Binder variants against a DUF2271 domain-containing protein

The binder covered an arginine-rich surface of a DUF2271 domain-containing protein from Pseudomonadota, formed by a helical segment, a strand and nearby loops. The binder itself was a 91-residue minibinder. All structures were predicted, and the binding outcomes were computed from their interfaces rather than measured.

Target sequence: MGTPTDTRPPTAWVGAALALGLACGPAAAAGLSLDVTLPEVQTGPVHRPYLAAWVERPADQSVAGTLAVWYDQRLRDNLGTTWLRNLRTWWRKAGETLVLPADGVSGPTRPSGRHTLRFGPDHPVLAGLPAGEYNLVVEVAREQGGRELLRAPFQWQGAAAGAAAAQAHVNGTSEIAAIQVGAGR

Starting binder sequence: MKLSDFEYVSLEGPSTDDIKYDSYEIVYKRKVKDKDGKEIDDILYIYALYDKKTKKYKVEEIQPKLNKKLGIKDDLIMTKEEMIKYFGIKQ

In silico complex, binder last:
């Protein structure tokens, strides 16, 4: 009965390309970076999606810290926070207890396209994070639309080194075109 | 309003991207009139979790005010058959 109000992009925009080129001095590899590519919406009035990004411990998928939450901050009476519950996994694990808006975490919704978030080694989530393997998790949910969650692994080298090692690229299928995680700055 | 005012449409899922829970979306509809008097569908979503360790289902607290208005109890722990019966899910 209901007609879908948006059209998800085709599955396969495989970015063969690589990112590169910048690689220069060792001082550039500090902290953590996240690229999120949000697909274009094809039909009708468009609600920009809500997003949460967080660091997750792989063994039990517990939350080590929330890095970013994008929601519509323009709505009266803080109604934008009501829709954060559609980020179902994040809300259950962390969002219910997080006081928003929070500096360094909160932001507005963003349009389609590639977005880069950079987190320095002194970021509160990273500064106390022990060296080890983690997932960077991105969950996206659209008001009256779809939902997707992707995980990209990264190796954190500890507060003294202050950088992630290795890069990971993960393609999505619907509400997230791709995410890429690597060393910051 | 009550959940019985709505007609069951579908059970969507599971979403299996979490180590602890599979998640489901239960879709209902009812006919209402828009501001011009035209009959349209009013779509209702109810959310449930399946705990992979306990093998039981529960309501996910995404929309607690709406759940309460609909008479949905938020503390039920259900077997699959109990969940199907409680939400009127048709197979």
């Amino acid at each position: 009965m209901g007609t879908p109000t948006d059209t998800r992009p085709p599955t396969a925009w495989v970015g063969a390309a690589l990112a590169l080129g910048l690689a220069c001095g060792p001082a550039a590899a500090a902290g953590l970076s996240l690229d999120v590519t949000l697909p274009e919406v094809q039909t009708g009035p468009v609600h920009r999606p809500y997003l949460a990004a967080w660091v997750e411990r792989p063994a039990d998928q517990s939350v080590a810290g929330t890095l970013a939450v994008w929601y519509d901050q323009r709505l009266r009476d803080n109604l934008g926070t009501t829709w954060l519950r559609n980020l179902r996994t994040w809300w259950r694990k962390a969002g219910e207890t997080l006081v928003l808006p929070a500096d360094g975490v909160s932001g507005p919704t963003r349009p389609s396209g590639r977005h880069t978030l950079r987190f320095g080694p002194d970021h509160p989530v990273l500064a106390g994070l022990p060296a080890g393997e983690y997932n960077l998790v991105v969950e996206v949910a659209r008001e009256q639309g779809g939902r997707e969650l992707l995980r990209a692994p990264f190796q954190w080298q500890g507060a003294a080194a202050g950088a992630a090692a290795a890069q990971a690229h993960v393609n999505g299928t619907s509400e997230i075109a791709a995410i890429q995680v690597g060393a910051g700055r | 309003m009550k959940l019985s005012d709505f007609e069951y449409v579908s059970l969507e899922g599971p979403s299996t991207d979490d180590i602890k829970y599979d998640s489901y979306e239960i879709v209902y509809k009812r006919k209402v009139k828009d501001k011009d008097g035209k009959e349209i569908d009013d779509i209702l979503y109810i959310y449930a979790l399946y705990d992979k360790k306990t093998k039981k289902y529960k309501v996910e607290e995404i929309q607690p005010k709406l759940n309460k208005k609909l008479g949905i109890k938020d503390d039920l722990i259900m077997t699959k058959e109990e969940m199907i019966k409680y939400f009127g899910i048709k197979q």

In the starting model, a binder loop placed S15 and D17 against target R147, D18 against target R92 and K93, and I19 against target Q61. Binder strand residues Y21, Y47 and L49 and loop residues E60 and I62 met the target's helical arginines R85, R88 and R92. Each variant was made from and compared with the reference, the best design so far, which was initially this one.

With D17S/I19E, the binder was expected to bind far less tightly. Binder D17 had formed a salt bridge with target R147, rested against L149 and made a backbone hydrogen bond to R151, while binder I19 held target Q61. The variant could not be placed reliably, so loss of the charge pair was only one possible cause.

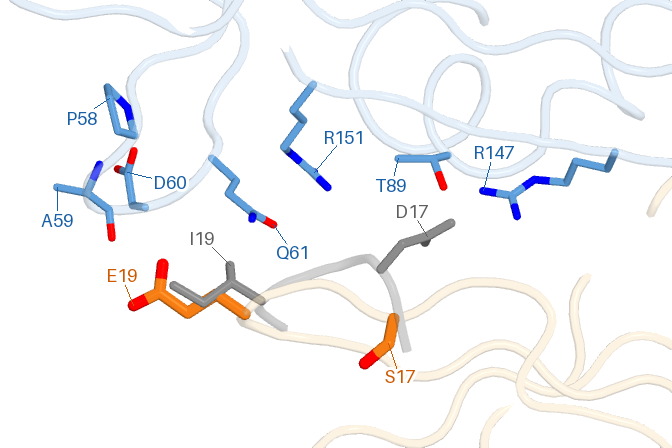
D17S/I19E laid onto the reference pose, with old side chains gray, new ones orange and target residues, including Q61, R147 and R151, blue. In every panel, a dashed line is a polar contact in that particular model; only those that persist from model to model count as bonds in the text.

Following D17W/Y21E, the complex showed severely impaired predicted binding. The edits removed both the carboxylate paired with target R147 and the aromatic ring lying against target R92. No dependable arrangement emerged, and the two losses could not be separated.

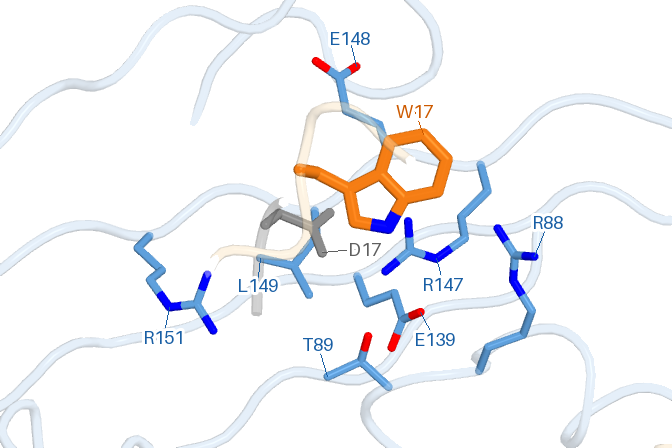
D17W laid onto the reference pose, near target R147, L149 and R151.

For D18T/E60Y, predicted affinity was sharply down. Binder D18 had paired with target R92 and K93, and binder E60 with target R92. Removing both acids may have left these basic side chains poorly compensated, although the model was too uncertain to show new contacts.

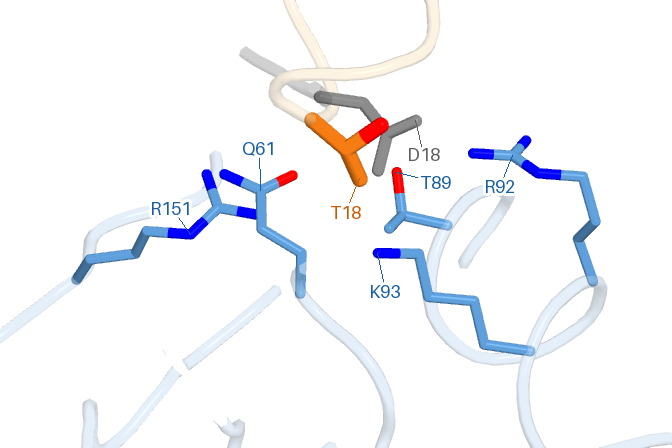
D18T laid onto the reference pose, near target T89, R92 and K93.

With Y24D, the binder was expected to bind much more weakly. Binder Y24, in the second strand, had only grazed target R88, so its contacts did not explain the drop, and the variant had no reliable placement. Aspartate is poorly suited to strands and may have unsettled the binder's sheet.

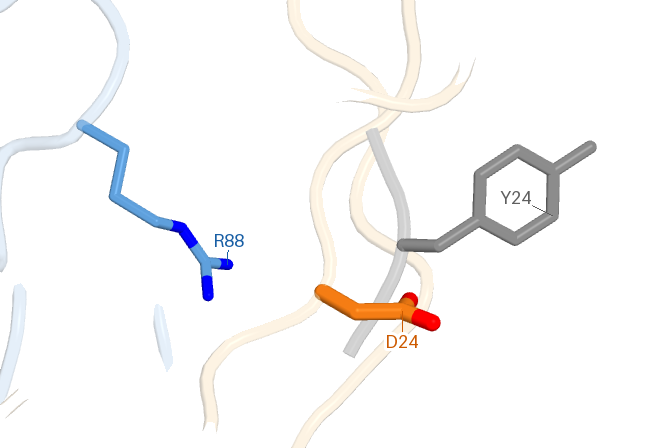
Y24D beside target R88.

Following D18W/E61F, modelled binding was greatly impaired. Binder E61 had made no stable contact, whereas D18 had bridged target R92 and K93. Exchanging that acid for a bulky indole seemed the likelier cause, but the edits were not separated and the binding geometry was unresolved.

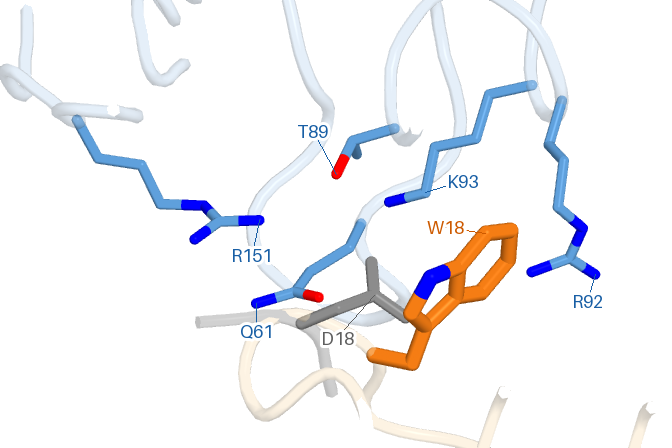
D18W near target T89, R92 and K93.

For K29W, predicted affinity was essentially flat. Neither lysine nor tryptophan at this second-strand position engaged the target consistently, which probably explained the tolerance. The starting design remained the reference.

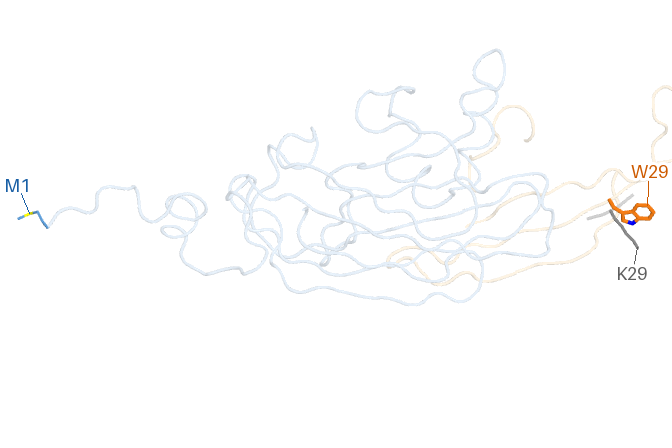
K29W with target M1.

With E25K, the binder was expected to bind far more tightly. The glutamate, in the second strand, had lightly brushed target R88, and the lysine brushed both R88 and G145. These faint contacts did not explain so large a gain, though a lysine amine can reach and donate to backbone carbonyls, which a carboxylate cannot. This variant became the reference.

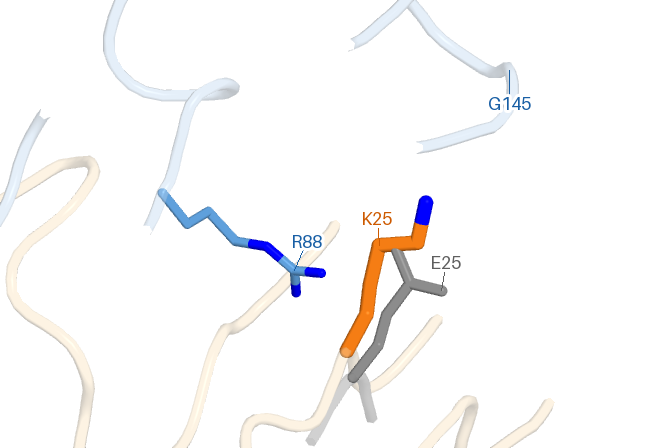
E25K near target R88 and G145.

Following I19E, the complex showed impaired predicted binding. Both residues lay against target Q61 and made a backbone hydrogen bond to it, so the contacts offered no explanation. One possibility was that a negative charge was unwelcome beside a target loop that carries its own acid, D60.

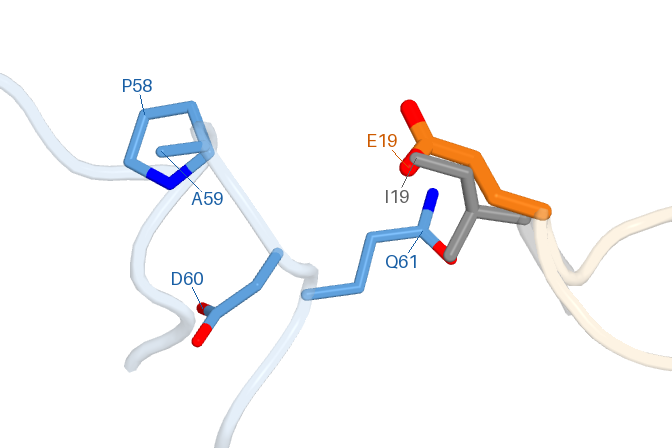
I19E beside target P58, A59, D60 and Q61.

For S15D/K73Y, computed affinity was about level. Binder S15 had only skimmed target R88 and R147 in the reference, whereas D15 formed salt bridges with both; binder position 73 stayed out of steady contact. The binder shifted, gaining a salt bridge from its E12 to target R88 but losing that from its E60 to target R92, along with the packing of its I62 against target R85 and R88. Gains and losses apparently cancelled, and the edits were not kept.

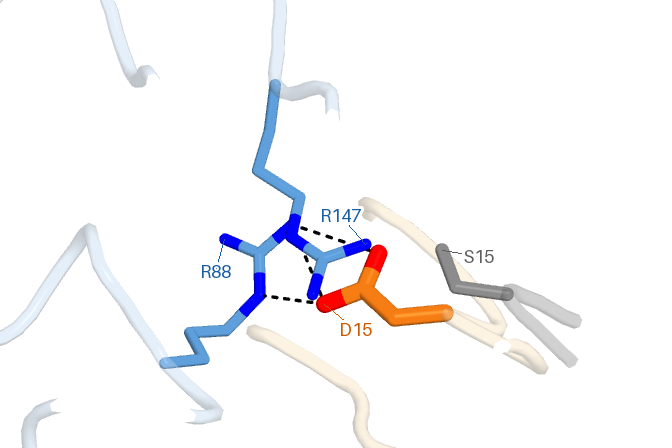
S15D near target R88 and R147.

With Y21S, the binder was expected to bind less tightly. The tyrosine had lain against target R92, which serine hardly reached. Binder D17 gained contacts with target T89, but the salt bridge from binder E60 to target R92 disappeared. A broad ring probably supported the long arginine side chain in a way that serine could not.

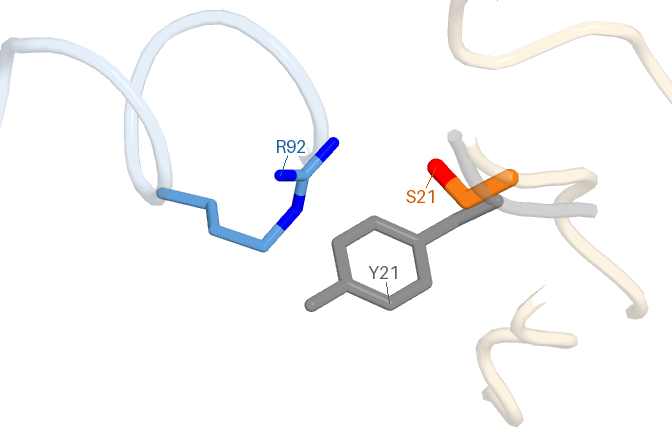
Y21S beside target R92.

Following E60D/E61D, the complex showed improved predicted binding. Binder D60 kept the salt bridge to target R92 but no longer leaned on R88, and binder D61 came marginally into contact with target E96. Elsewhere, binder S15 gained a hydrogen bond to target R88, while binder Y45 settled against target N86 and bonded to the Q144 backbone. The shorter side chains may have allowed better seating, though neither could be credited alone. Both edits entered the reference.

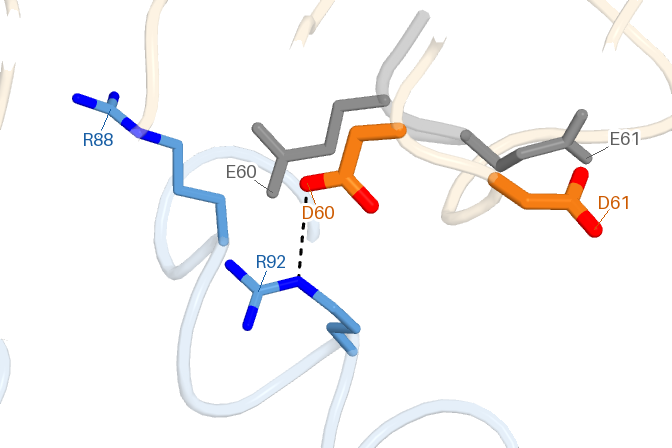
E60D/E61D near target R88 and R92.

For S15Y/D60E, predicted affinity was down. Binder Y15 rested on target R147 in place of the serine's hydrogen bonds to R88 and R147, and binder E60 paired with target R88 as well as R92. Binder S23 lost its hydrogen bond to target R88, and binder Y45 lost its contacts with target N86 and Q144. The added salt bridges seemingly did not make up for these losses.

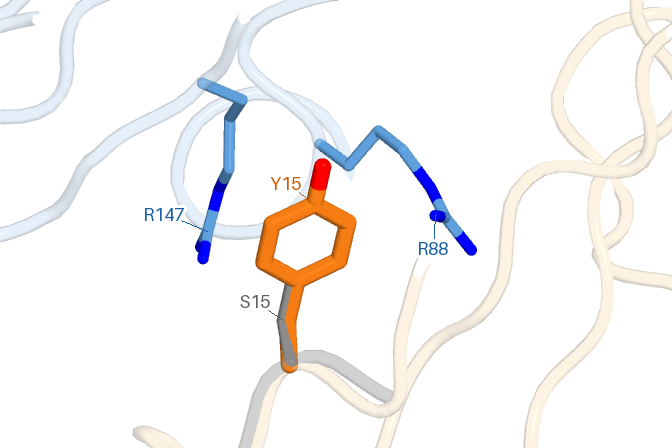
S15Y near target R88 and R147.

With I62V, the binder was expected to bind more weakly. The isoleucine had nestled among target R88, W91 and R92, with backbone hydrogen bonds to R85 and W91. Valine lay against R85 and W91 and kept only the bond to R85. Being one carbon smaller, it probably filled this part of the helical surface less well.

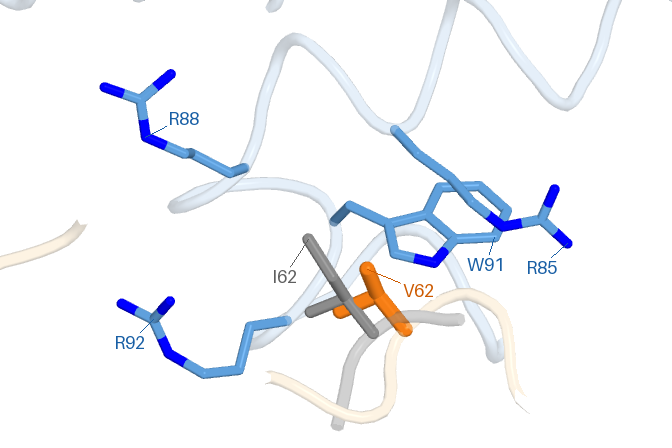
I62V among target R85, R88, W91 and R92.

Following D17S/N67A, modelled binding was severely impaired. Binder position 17 gave up target R147, L149 and R151 for a backbone hydrogen bond to target Q61, and binder D61 came close to the like-charged target E96. Binder position 67, in the first helix, made no lasting contact before or after. This pointed to the loss of D17, consistent with both earlier variants that replaced it.

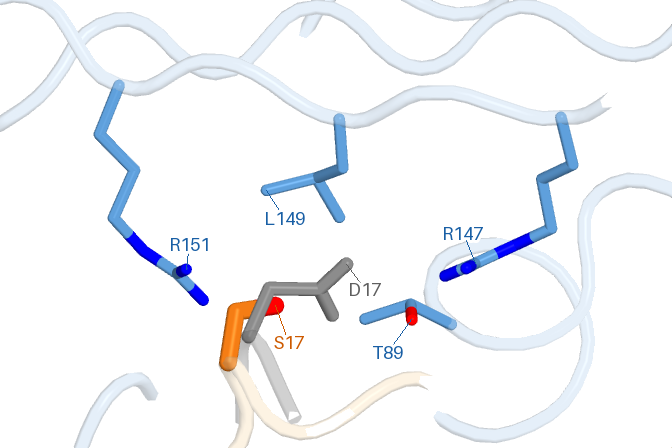
D17S near target T89, R147, L149 and R151.

For D60R, predicted affinity was up. The aspartate's salt bridge to target R92 was lost, and the arginine found no steady partner. However, binder D18 regained a salt bridge to target R92, binder Y45 made a backbone hydrogen bond to target R85, and binder Y47 met target N86, while binder L49 and I62 lost some contacts. The benefit therefore appeared indirect. This variant became the reference.

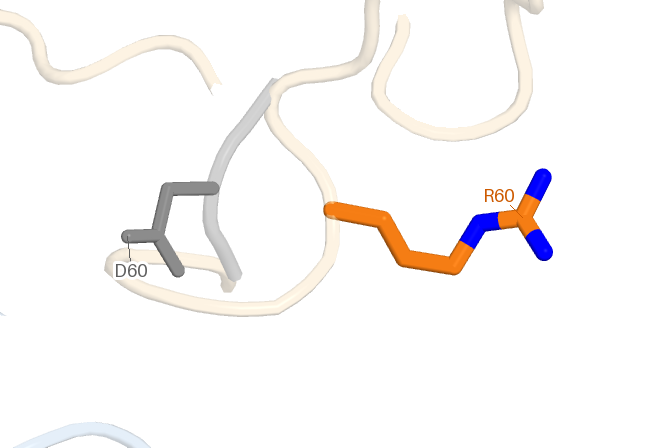
D60R with the previous binder laid onto the new pose and no target residue close enough to be drawn.

With K25R/L66A, the binder was expected to bind far less tightly. In the reference, binder K25 donated a hydrogen bond to the backbone of target G145. Arginine kept that bond but brought its charge close to target R88, while binder A66 lost the leucine's slight contact with target R85. Repulsion was a plausible cause, although the helix edit may have contributed.

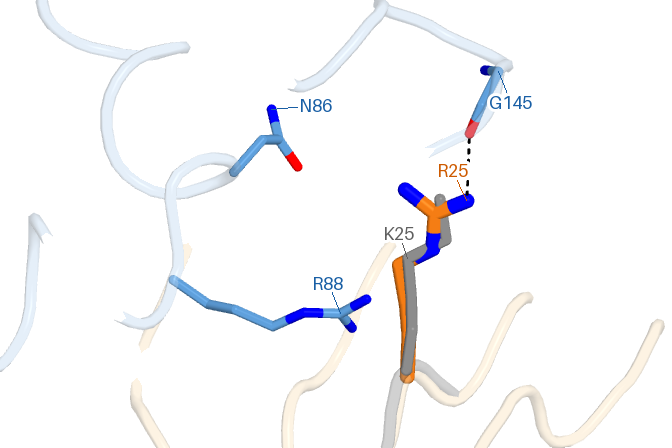
K25R near target N86, R88 and G145.

Following K25E, the complex showed greatly impaired predicted binding. Glutamate traded the hydrogen bond to target G145 for a salt bridge with R88. The binder shifted, and its Y45 lost contacts with target N86 and Q144. The new charge pair apparently favored a less suitable position on the target.

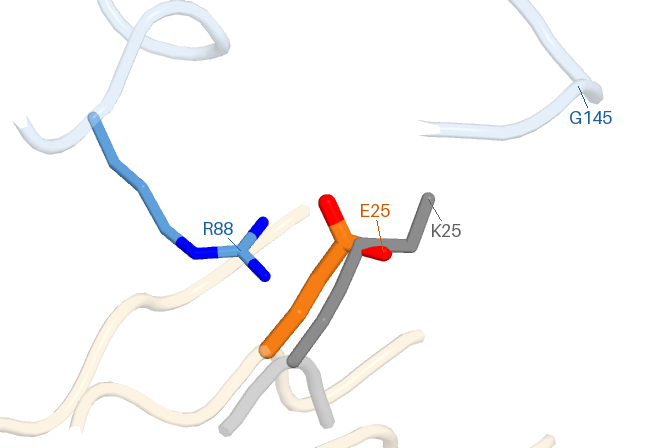
K25E near target R88 and G145.

The best design overall was the D60R variant, which carried E25K/E60R/E61D relative to the start. It was predicted to bind far more tightly than the starting design, and its interface was modelled with confidence.

Final binder sequence: MKLSDFEYVSLEGPSTDDIKYDSYKIVYKRKVKDKDGKEIDDILYIYALYDKKTKKYKVRDIQPKLNKKLGIKDDLIMTKEEMIKYFGIKQ

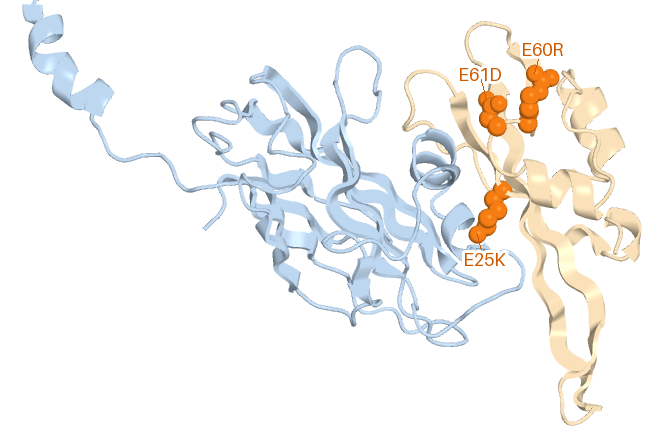
The whole final complex, with the target pale blue, the binder pale orange and the side chains that differ from the start as orange spheres.

Overall, the predictions favored a binder loop with aspartates at 17 and 18, facing target R147 and target R92 and K93 respectively, although these were only replaced alongside other edits. They favored lysine at binder position 25, reaching the target G145 backbone, an aromatic ring at 21 against target R92, and isoleucine over valine at 62 and over glutamate at 19. Binder Y45 and Y47 covered the area around target N86 but were never varied, and tyrosine was preferred to aspartate at binder position 24. Binder position 60 needed no acid, with arginine preferred to aspartate when D61 was present. The predictions disfavored shrinking the side chains at binder positions 21 and 62, and variants with bulky aromatics at 15, 17 or 18. Despite the target's many arginines, they did not reward simply adding acids, particularly where a new salt bridge to target R88 came at the expense of packing and backbone hydrogen bonds.